# Antibody loops against an IstB-like domain

The target is an IstB-like ATP-binding domain-containing protein from Escherichia coli.

Target sequence: MMNHLYEQLTALKLTGFRDALKKQLAQPGTYQELGFEERLSLLTAEELTCRENRKAERLIKHARFRLNAELSKLDYRNNRGLDRALIRSLSQSRFT

Starting antibody Fv, numbered sequentially along each chain: VH: EVQLQQSGTVLARPGTSVKMSCKASGYNIKLHAMHWVKQRPGQGLEWIGSIFKKINQINYKQKFKGKAKLTAVTSASTAYMEVNSLTNEDSAVYYCTRRKNGRGLGYWGQGTLVTVSA VL: DIQMTQTTSSLSASLGDRVTIGCRASQDIYNNVNWYQQKPDGAVRLLIYYASNLQSGVPSRFSGSGSGTHFSLTISNLEQEDIGTYFCHQSSLFIGTFGSGTKLEIK

All structures and binding outcomes here are computed predictions, not laboratory measurements.

## CDR-H3 and its neighbouring loops

Problem: What follows from swapping VH L31M, A33T and G102D together with VL S91H?

Solution: This variant is predicted to bind more tightly and becomes the working design. VH Thr33 adds hydrogen bonds to target Glu38. VH Asp102 rests against target Gly35 and hydrogen-bonds to the Phe36 backbone, which glycine only grazed. These polar contacts plausibly outweigh looser packing at VH Met31 and the loss of VH Arg99's salt bridge to target Glu38. VL His91 makes no steady contact.

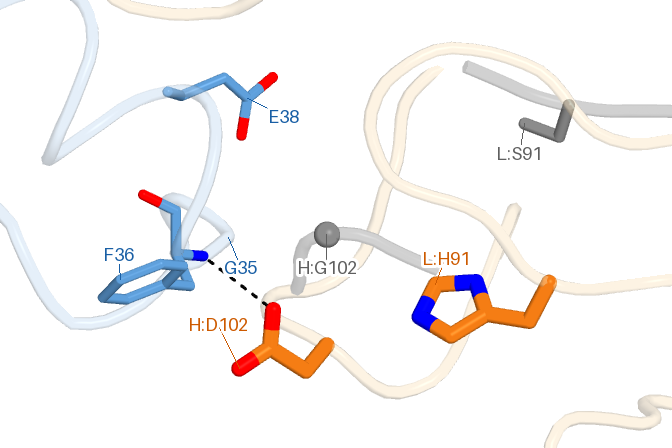
VH G102D and VL S91H near target Gly35, Phe36 and Glu38, with old side chains gray, new ones orange and target residues blue. Only one of the repeated predictions is pictured each time, with dashes for its possible hydrogen bonds; some don't hold up in repeat predictions, and the text doesn't count them.

Problem: How do VH F52Y, K100P and N101I fare with VL S92T?

Solution: They rank far worse, and no reliable binding mode emerges. In the working design, VH Lys100 and Asn101 lie against target Glu33, with Asn101 bonding backbone to backbone. Proline might distort this stretch of CDR-H3, though the other swaps could contribute.

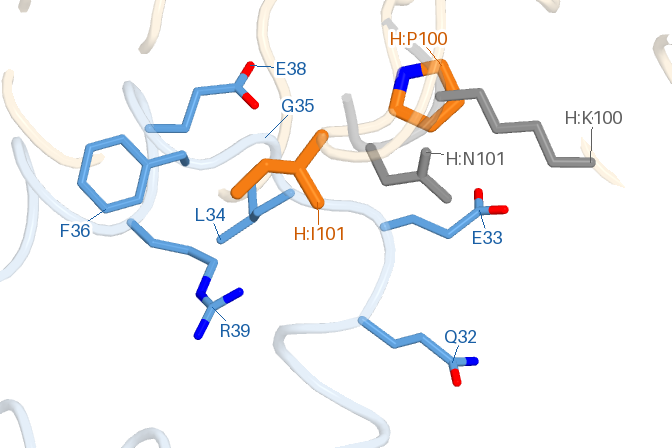
VH N101I and K100P, overlaid on the earlier pose, near target Glu33 and Gly35.

Problem: What about VH R98Q and K100D with VL L93F?

Solution: Predicted binding is much weaker, with no dependable pose. The swaps remove VH Arg98's salt bridge to target Glu33 and put an acid at VH 100, which packed against that same glutamate. Repulsion is a plausible cause, although VL Leu93, a partner of target Glu37, also changes.

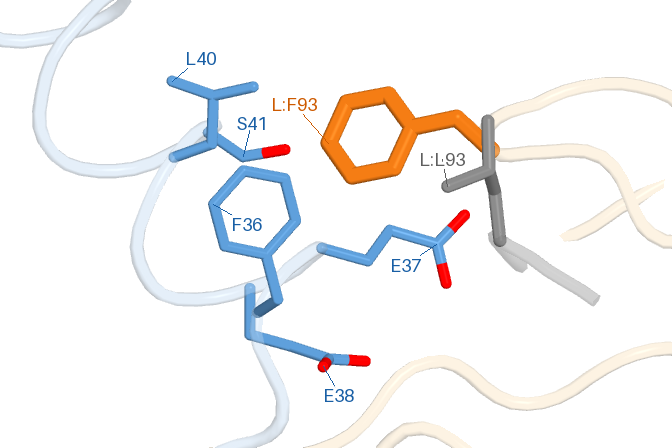
VL L93F beside target Glu37 and Glu38.

## CDR-H1 and CDR-H2

Problem: What is the effect of VH M31N, H32F and F52L?

Solution: The trio is expected to reduce affinity sharply, leaving the placement uncertain. VH His32 had packed against target Glu33 and Leu34, and VH Phe52 against Glu38 and Leu42. Reshaping both may spoil the fit.

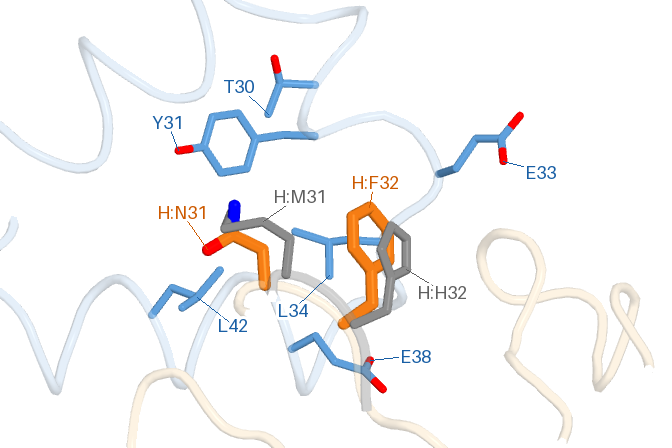
VH M31N and H32F near target Tyr31, Glu33 and Leu34.

Problem: How does a variant with VH M31F, Q57R and R99Y plus VL S92R compare?

Solution: It ranks far worse and has no trustworthy pose. Three of the replaced residues only brushed the target, but VH Arg99 formed a salt bridge with target Glu37. Tyrosine cannot supply that charge, and arginines added elsewhere apparently do not compensate.

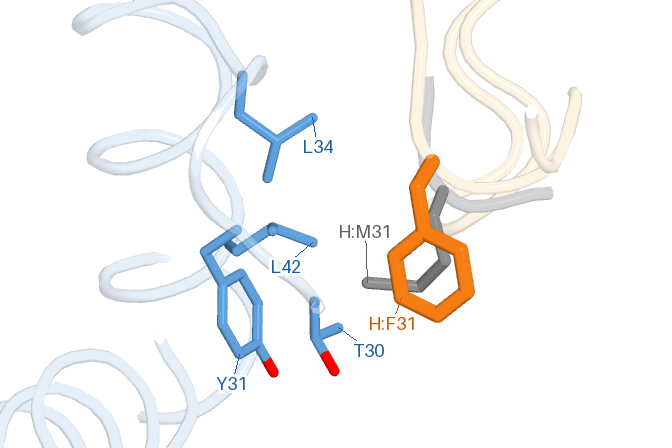
VH M31F near target Tyr31, Leu34 and Leu42.

Problem: What do VH I55L and VL S92G do?

Solution: The pair is predicted to be harmless but no help, so the working design stands. VH Leu55 covers target Ser41, Leu42 and Ala45 as isoleucine did, suggesting that either aliphatic shape suits this helix. VL Gly92 gives up a faint touch on target Glu37, and VL Leu93 stops packing there.

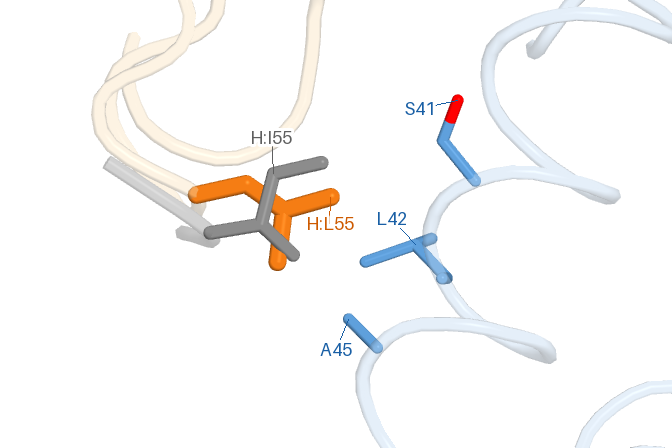
VH I55L against target Ser41, Leu42 and Ala45.

Problem: What happens with VH H32Y, F52R and Y107W?

Solution: The variant is predicted to bind far worse, without a credible pose. VH His32 and Tyr107 both touched target Glu33, the tyrosine through a hydrogen bond, and larger rings may not fit. Arginine at VH 52 also brings charge to a spot beside the hydrophobic target Leu42.

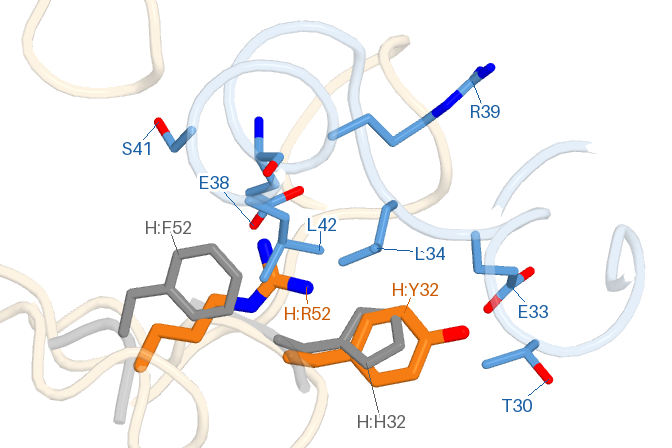
VH F52R and H32Y, overlaid on the earlier pose, near target Glu33, Leu34 and Leu42.

## Along the CDR-H3 loop

Problem: What comes of VH N101W and G106A?

Solution: They are expected to enhance affinity, and both enter the working design. VH Trp101 keeps the backbone hydrogen bond to target Glu33 and extends its packing to Gln32. VH Lys100 gains a salt bridge to target Glu33, while VH Thr33 loses its backbone bond to Glu38. VH Ala106 makes no steady contact, so the broad indole is the likelier contributor.

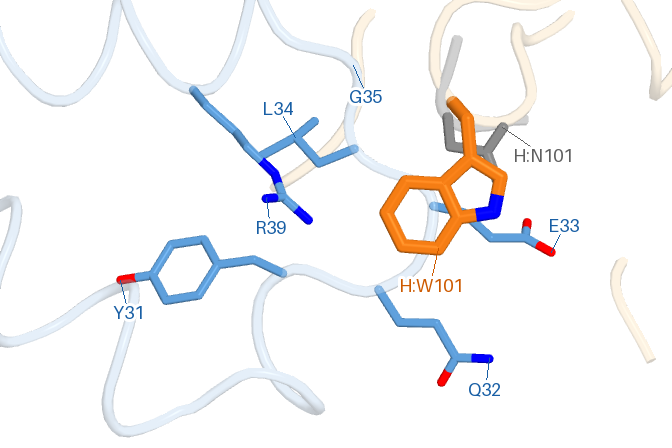
VH N101W beside target Gln32 and Glu33.

Problem: How do VH W101G and D102V compare?

Solution: They rank far worse, with no convincing pose. Glycine lacks the ring that covered target Gln32 and Glu33, and valine's side chain cannot hydrogen-bond to the target Phe36 backbone. Either loss could unseat the loop.

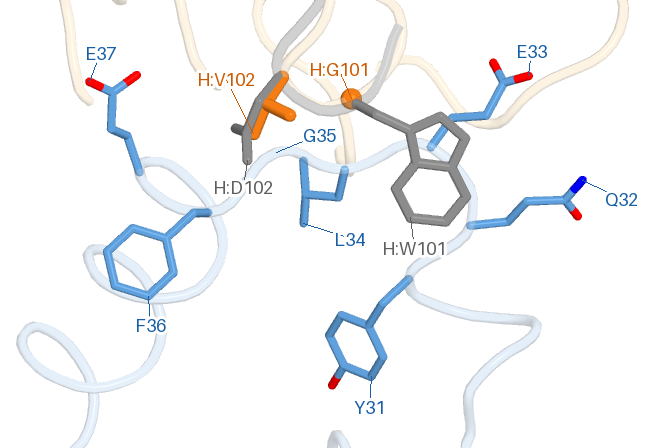
VH W101G and D102V, overlaid on the earlier pose, along target Gln32 to Phe36.

Problem: What results from VH F52S, K54M, R98N and Y107E?

Solution: The set is predicted to be very harmful, and the pose is unresolved. Target Glu33 loses its partners VH Arg98 and Tyr107, the latter replaced by a potentially repelling acid. Serine at VH 52 also offers target Leu42 little surface.

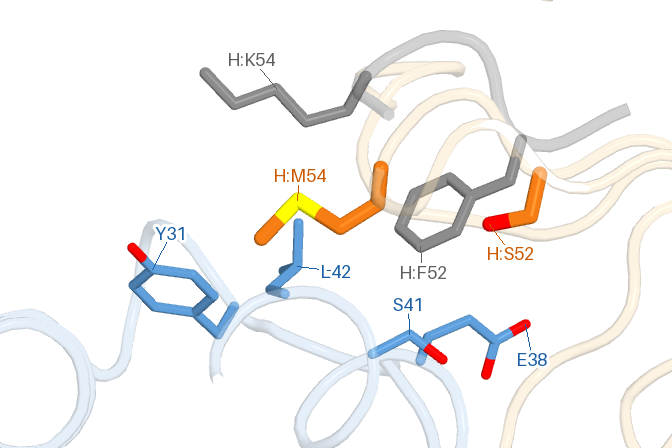
VH K54M and F52S, overlaid on the earlier pose, near target Glu38 and Leu42.

Problem: What if VH M31F, T33A and W101D accompany VL I29E?

Solution: Much weaker binding is predicted, with no reliable placement. VH Ala33 lacks the hydroxyl available to target Glu38, and VH Asp101 puts negative charge where tryptophan met target Glu33. Both seem ill suited to this acidic surface. VL Ile29 had no steady contact to lose.

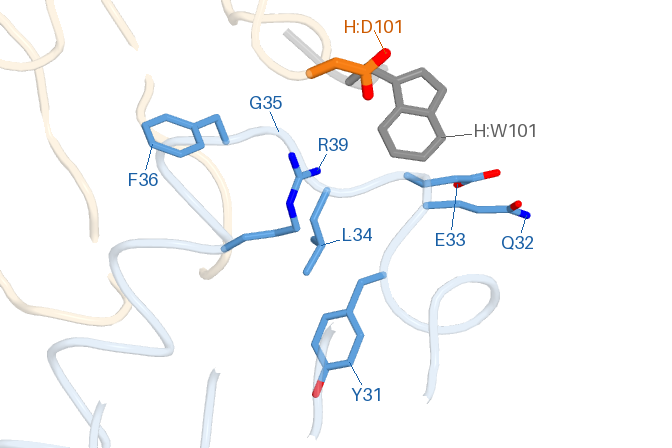
VH W101D near target Gln32 and Glu33.

## The heavy-chain loops and CDR-L3

Problem: What is the outcome of VH F52M and R103K with VL G96S?

Solution: This variant ranks better and takes over as the working design. VH Met52 packs on target Glu38 and Leu42 as phenylalanine did, while the other two positions stay clear of the target. Elsewhere, VH Met31 gains target Thr30 and Leu34, and VL His91 hydrogen-bonds to Glu37, though VH Thr33 and Ile55 lose some packing. Flexible methionine may let the loops settle differently, but its role is not isolated.

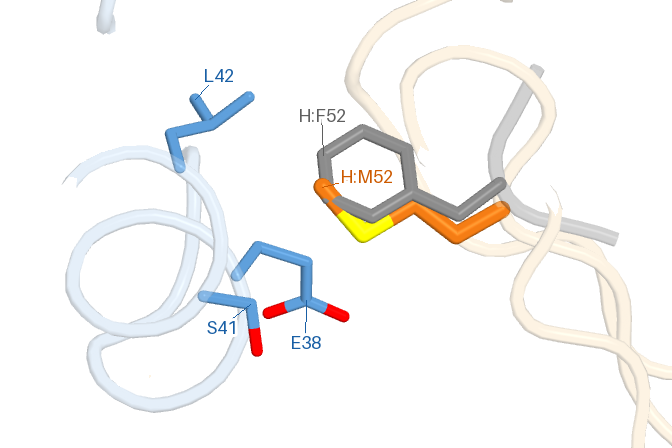
VH F52M against target Glu38 and Leu42.

Problem: How do VH M31L, K100R, D102N and Y107N perform?

Solution: They are expected to reduce affinity greatly, and the pose shifts. VH Arg100 keeps the salt bridge to target Glu33, but VH Asn102 and Asn107 make no steady contact, and VH Leu31 only skims the surface. VH Thr33 and Met52 also let go of target Glu38. One preserved charge pair appears insufficient to hold the arrangement.

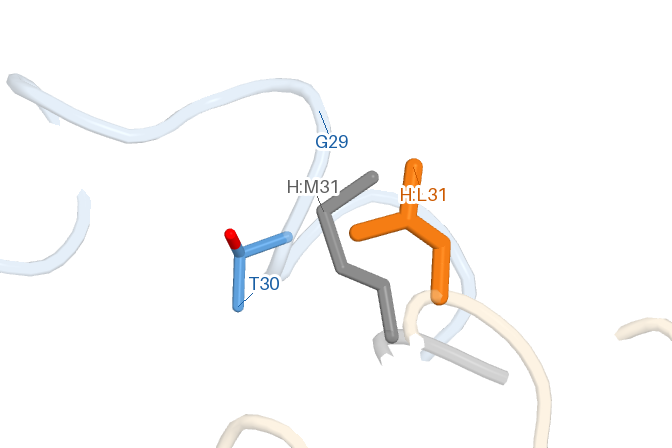
VH M31L near target Gly29 and Thr30, with the old binder overlaid on the new pose.

Problem: What do VH M31F and VL S92A and F94Y bring?

Solution: The variant ranks far worse and yields no dependable pose. VH Met31 had nestled against target Thr30, Tyr31 and Leu34, where a rigid ring may fit poorly. VL Phe94 had packed on target Glu37 and Glu38, so an added hydroxyl could also interfere.

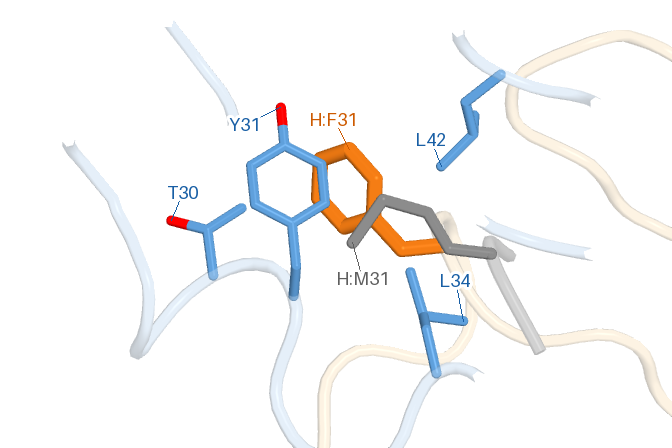
VH M31F near target Thr30, Tyr31 and Leu34.

Problem: What about VL S92N and L93M alone?

Solution: The pair is predicted to bind more weakly. VL Asn92 still just grazes target Glu37, and VL Met93 keeps its backbone bond there and adds packing, so local contacts do not explain the drop. The cost may lie elsewhere: VL His91 loses its hydrogen bond to target Glu37, and VH Met31 loses Thr30 and Leu34.

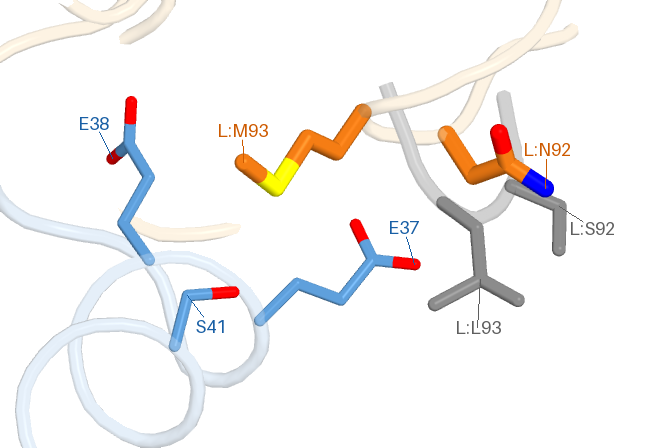
VL L93M and S92N beside target Glu37.

Problem: What follows from VH K54L and W101N?

Solution: These swaps are predicted to be strongly harmful. VH Leu54 packs on target Leu42 as lysine did. VH Asn101 retains the backbone bond to target Glu33 but no longer covers Gln32, and VL His91 leaves Glu37. This supports a role for the large indole without separating the two swaps.

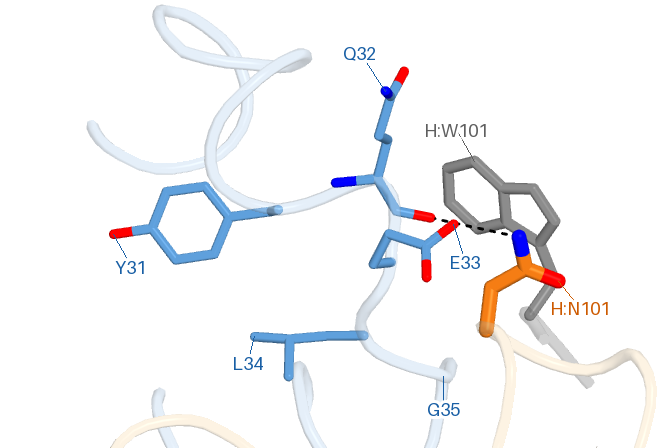
VH W101N beside target Gln32 and Glu33.

Problem: How do VH W101F and D102E fare with VL S92A?

Solution: Predicted affinity is greatly reduced. VH Phe101 holds target Glu33 but misses Gln32. VH Glu102 keeps the bond to the target Phe36 backbone, yet its longer side chain brings negative charge close to Glu37, from which VL His91 disengages. Lost coverage and repulsion may both count.

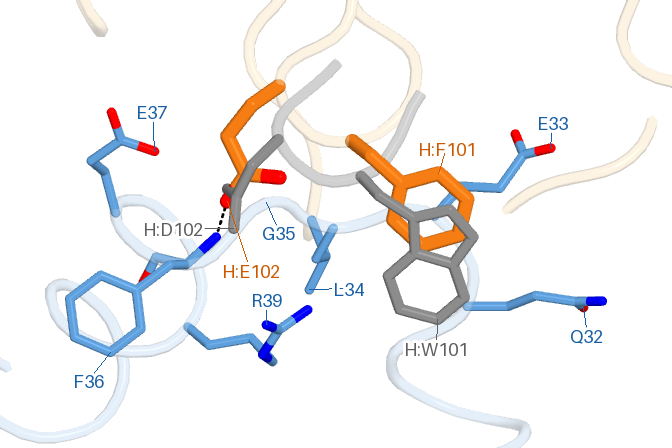
VH W101F and D102E near target Gln32, Glu33, Phe36 and Glu37.

Problem: What is the effect of VH K100E and D102N?

Solution: The variant is predicted to bind far worse, with no settled pose. Reversing the charge at VH 100 turns a salt bridge with target Glu33 into likely repulsion. Asparagine at VH 102 may also accept the target Phe36 backbone hydrogen bond less well than aspartate.

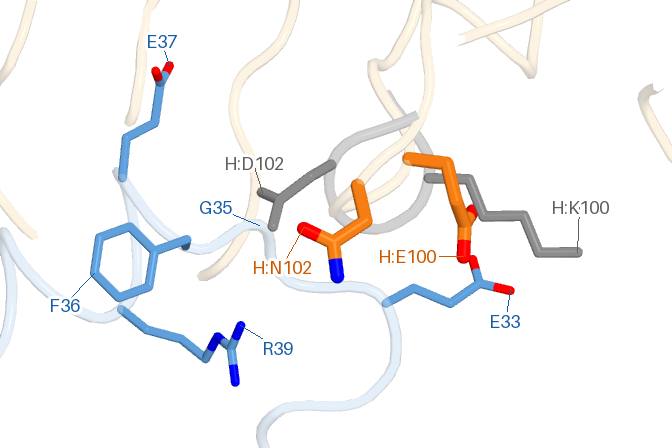
VH D102N and K100E, overlaid on the earlier pose, near target Glu33 and Phe36.

## The interface as a whole

The best design carries VH L31M, A33T, F52M, N101W, G102D, R103K and G106A, with VL S91H and G96S. It ranks far better than the start, and its predicted interface is moderately confident.

Final sequence: VH: EVQLQQSGTVLARPGTSVKMSCKASGYNIKMHTMHWVKQRPGQGLEWIGSIMKKINQINYKQKFKGKAKLTAVTSASTAYMEVNSLTNEDSAVYYCTRRKWDKGLAYWGQGTLVTVSA VL: DIQMTQTTSSLSASLGDRVTIGCRASQDIYNNVNWYQQKPDGAVRLLIYYASNLQSGVPSRFSGSGSGTHFSLTISNLEQEDIGTYFCHQHSLFISTFGSGTKLEIK

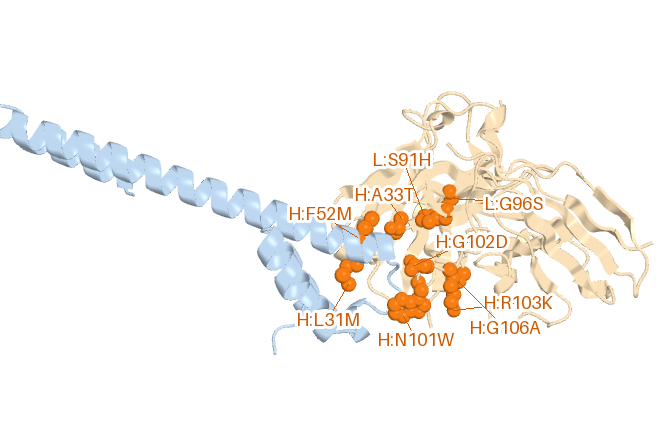
The final complex, with the target pale blue, the binder pale orange and side chains that differ from the start as orange spheres.

Since the swaps came in groups, preferences at single positions remain inferences. The predictions favor surrounding target Glu33 with positive charges at VH 98 and 100, a hydrogen-bonding tyrosine at VH 107 and histidine at VH 32. Along the same target loop, they favor a broad tryptophan at VH 101 that reaches Gln32 and a short acid at VH 102 for the Phe36 backbone.

For target Glu37 and Glu38, they favor VH Arg99, the hydrogen-bonding VH Thr33 and VL His91, and the backbone bonds of VL Leu93 and Phe94. Flexible methionines at VH 31 and 52 appear to suit the patches around target Leu34 and Leu42.

The predictions argue against acids at VH 100, 101 or 107, a longer acid or neutral residue at VH 102, smaller side chains at VH 101, phenylalanine at VH 31, and giving up the arginines at VH 98 and 99.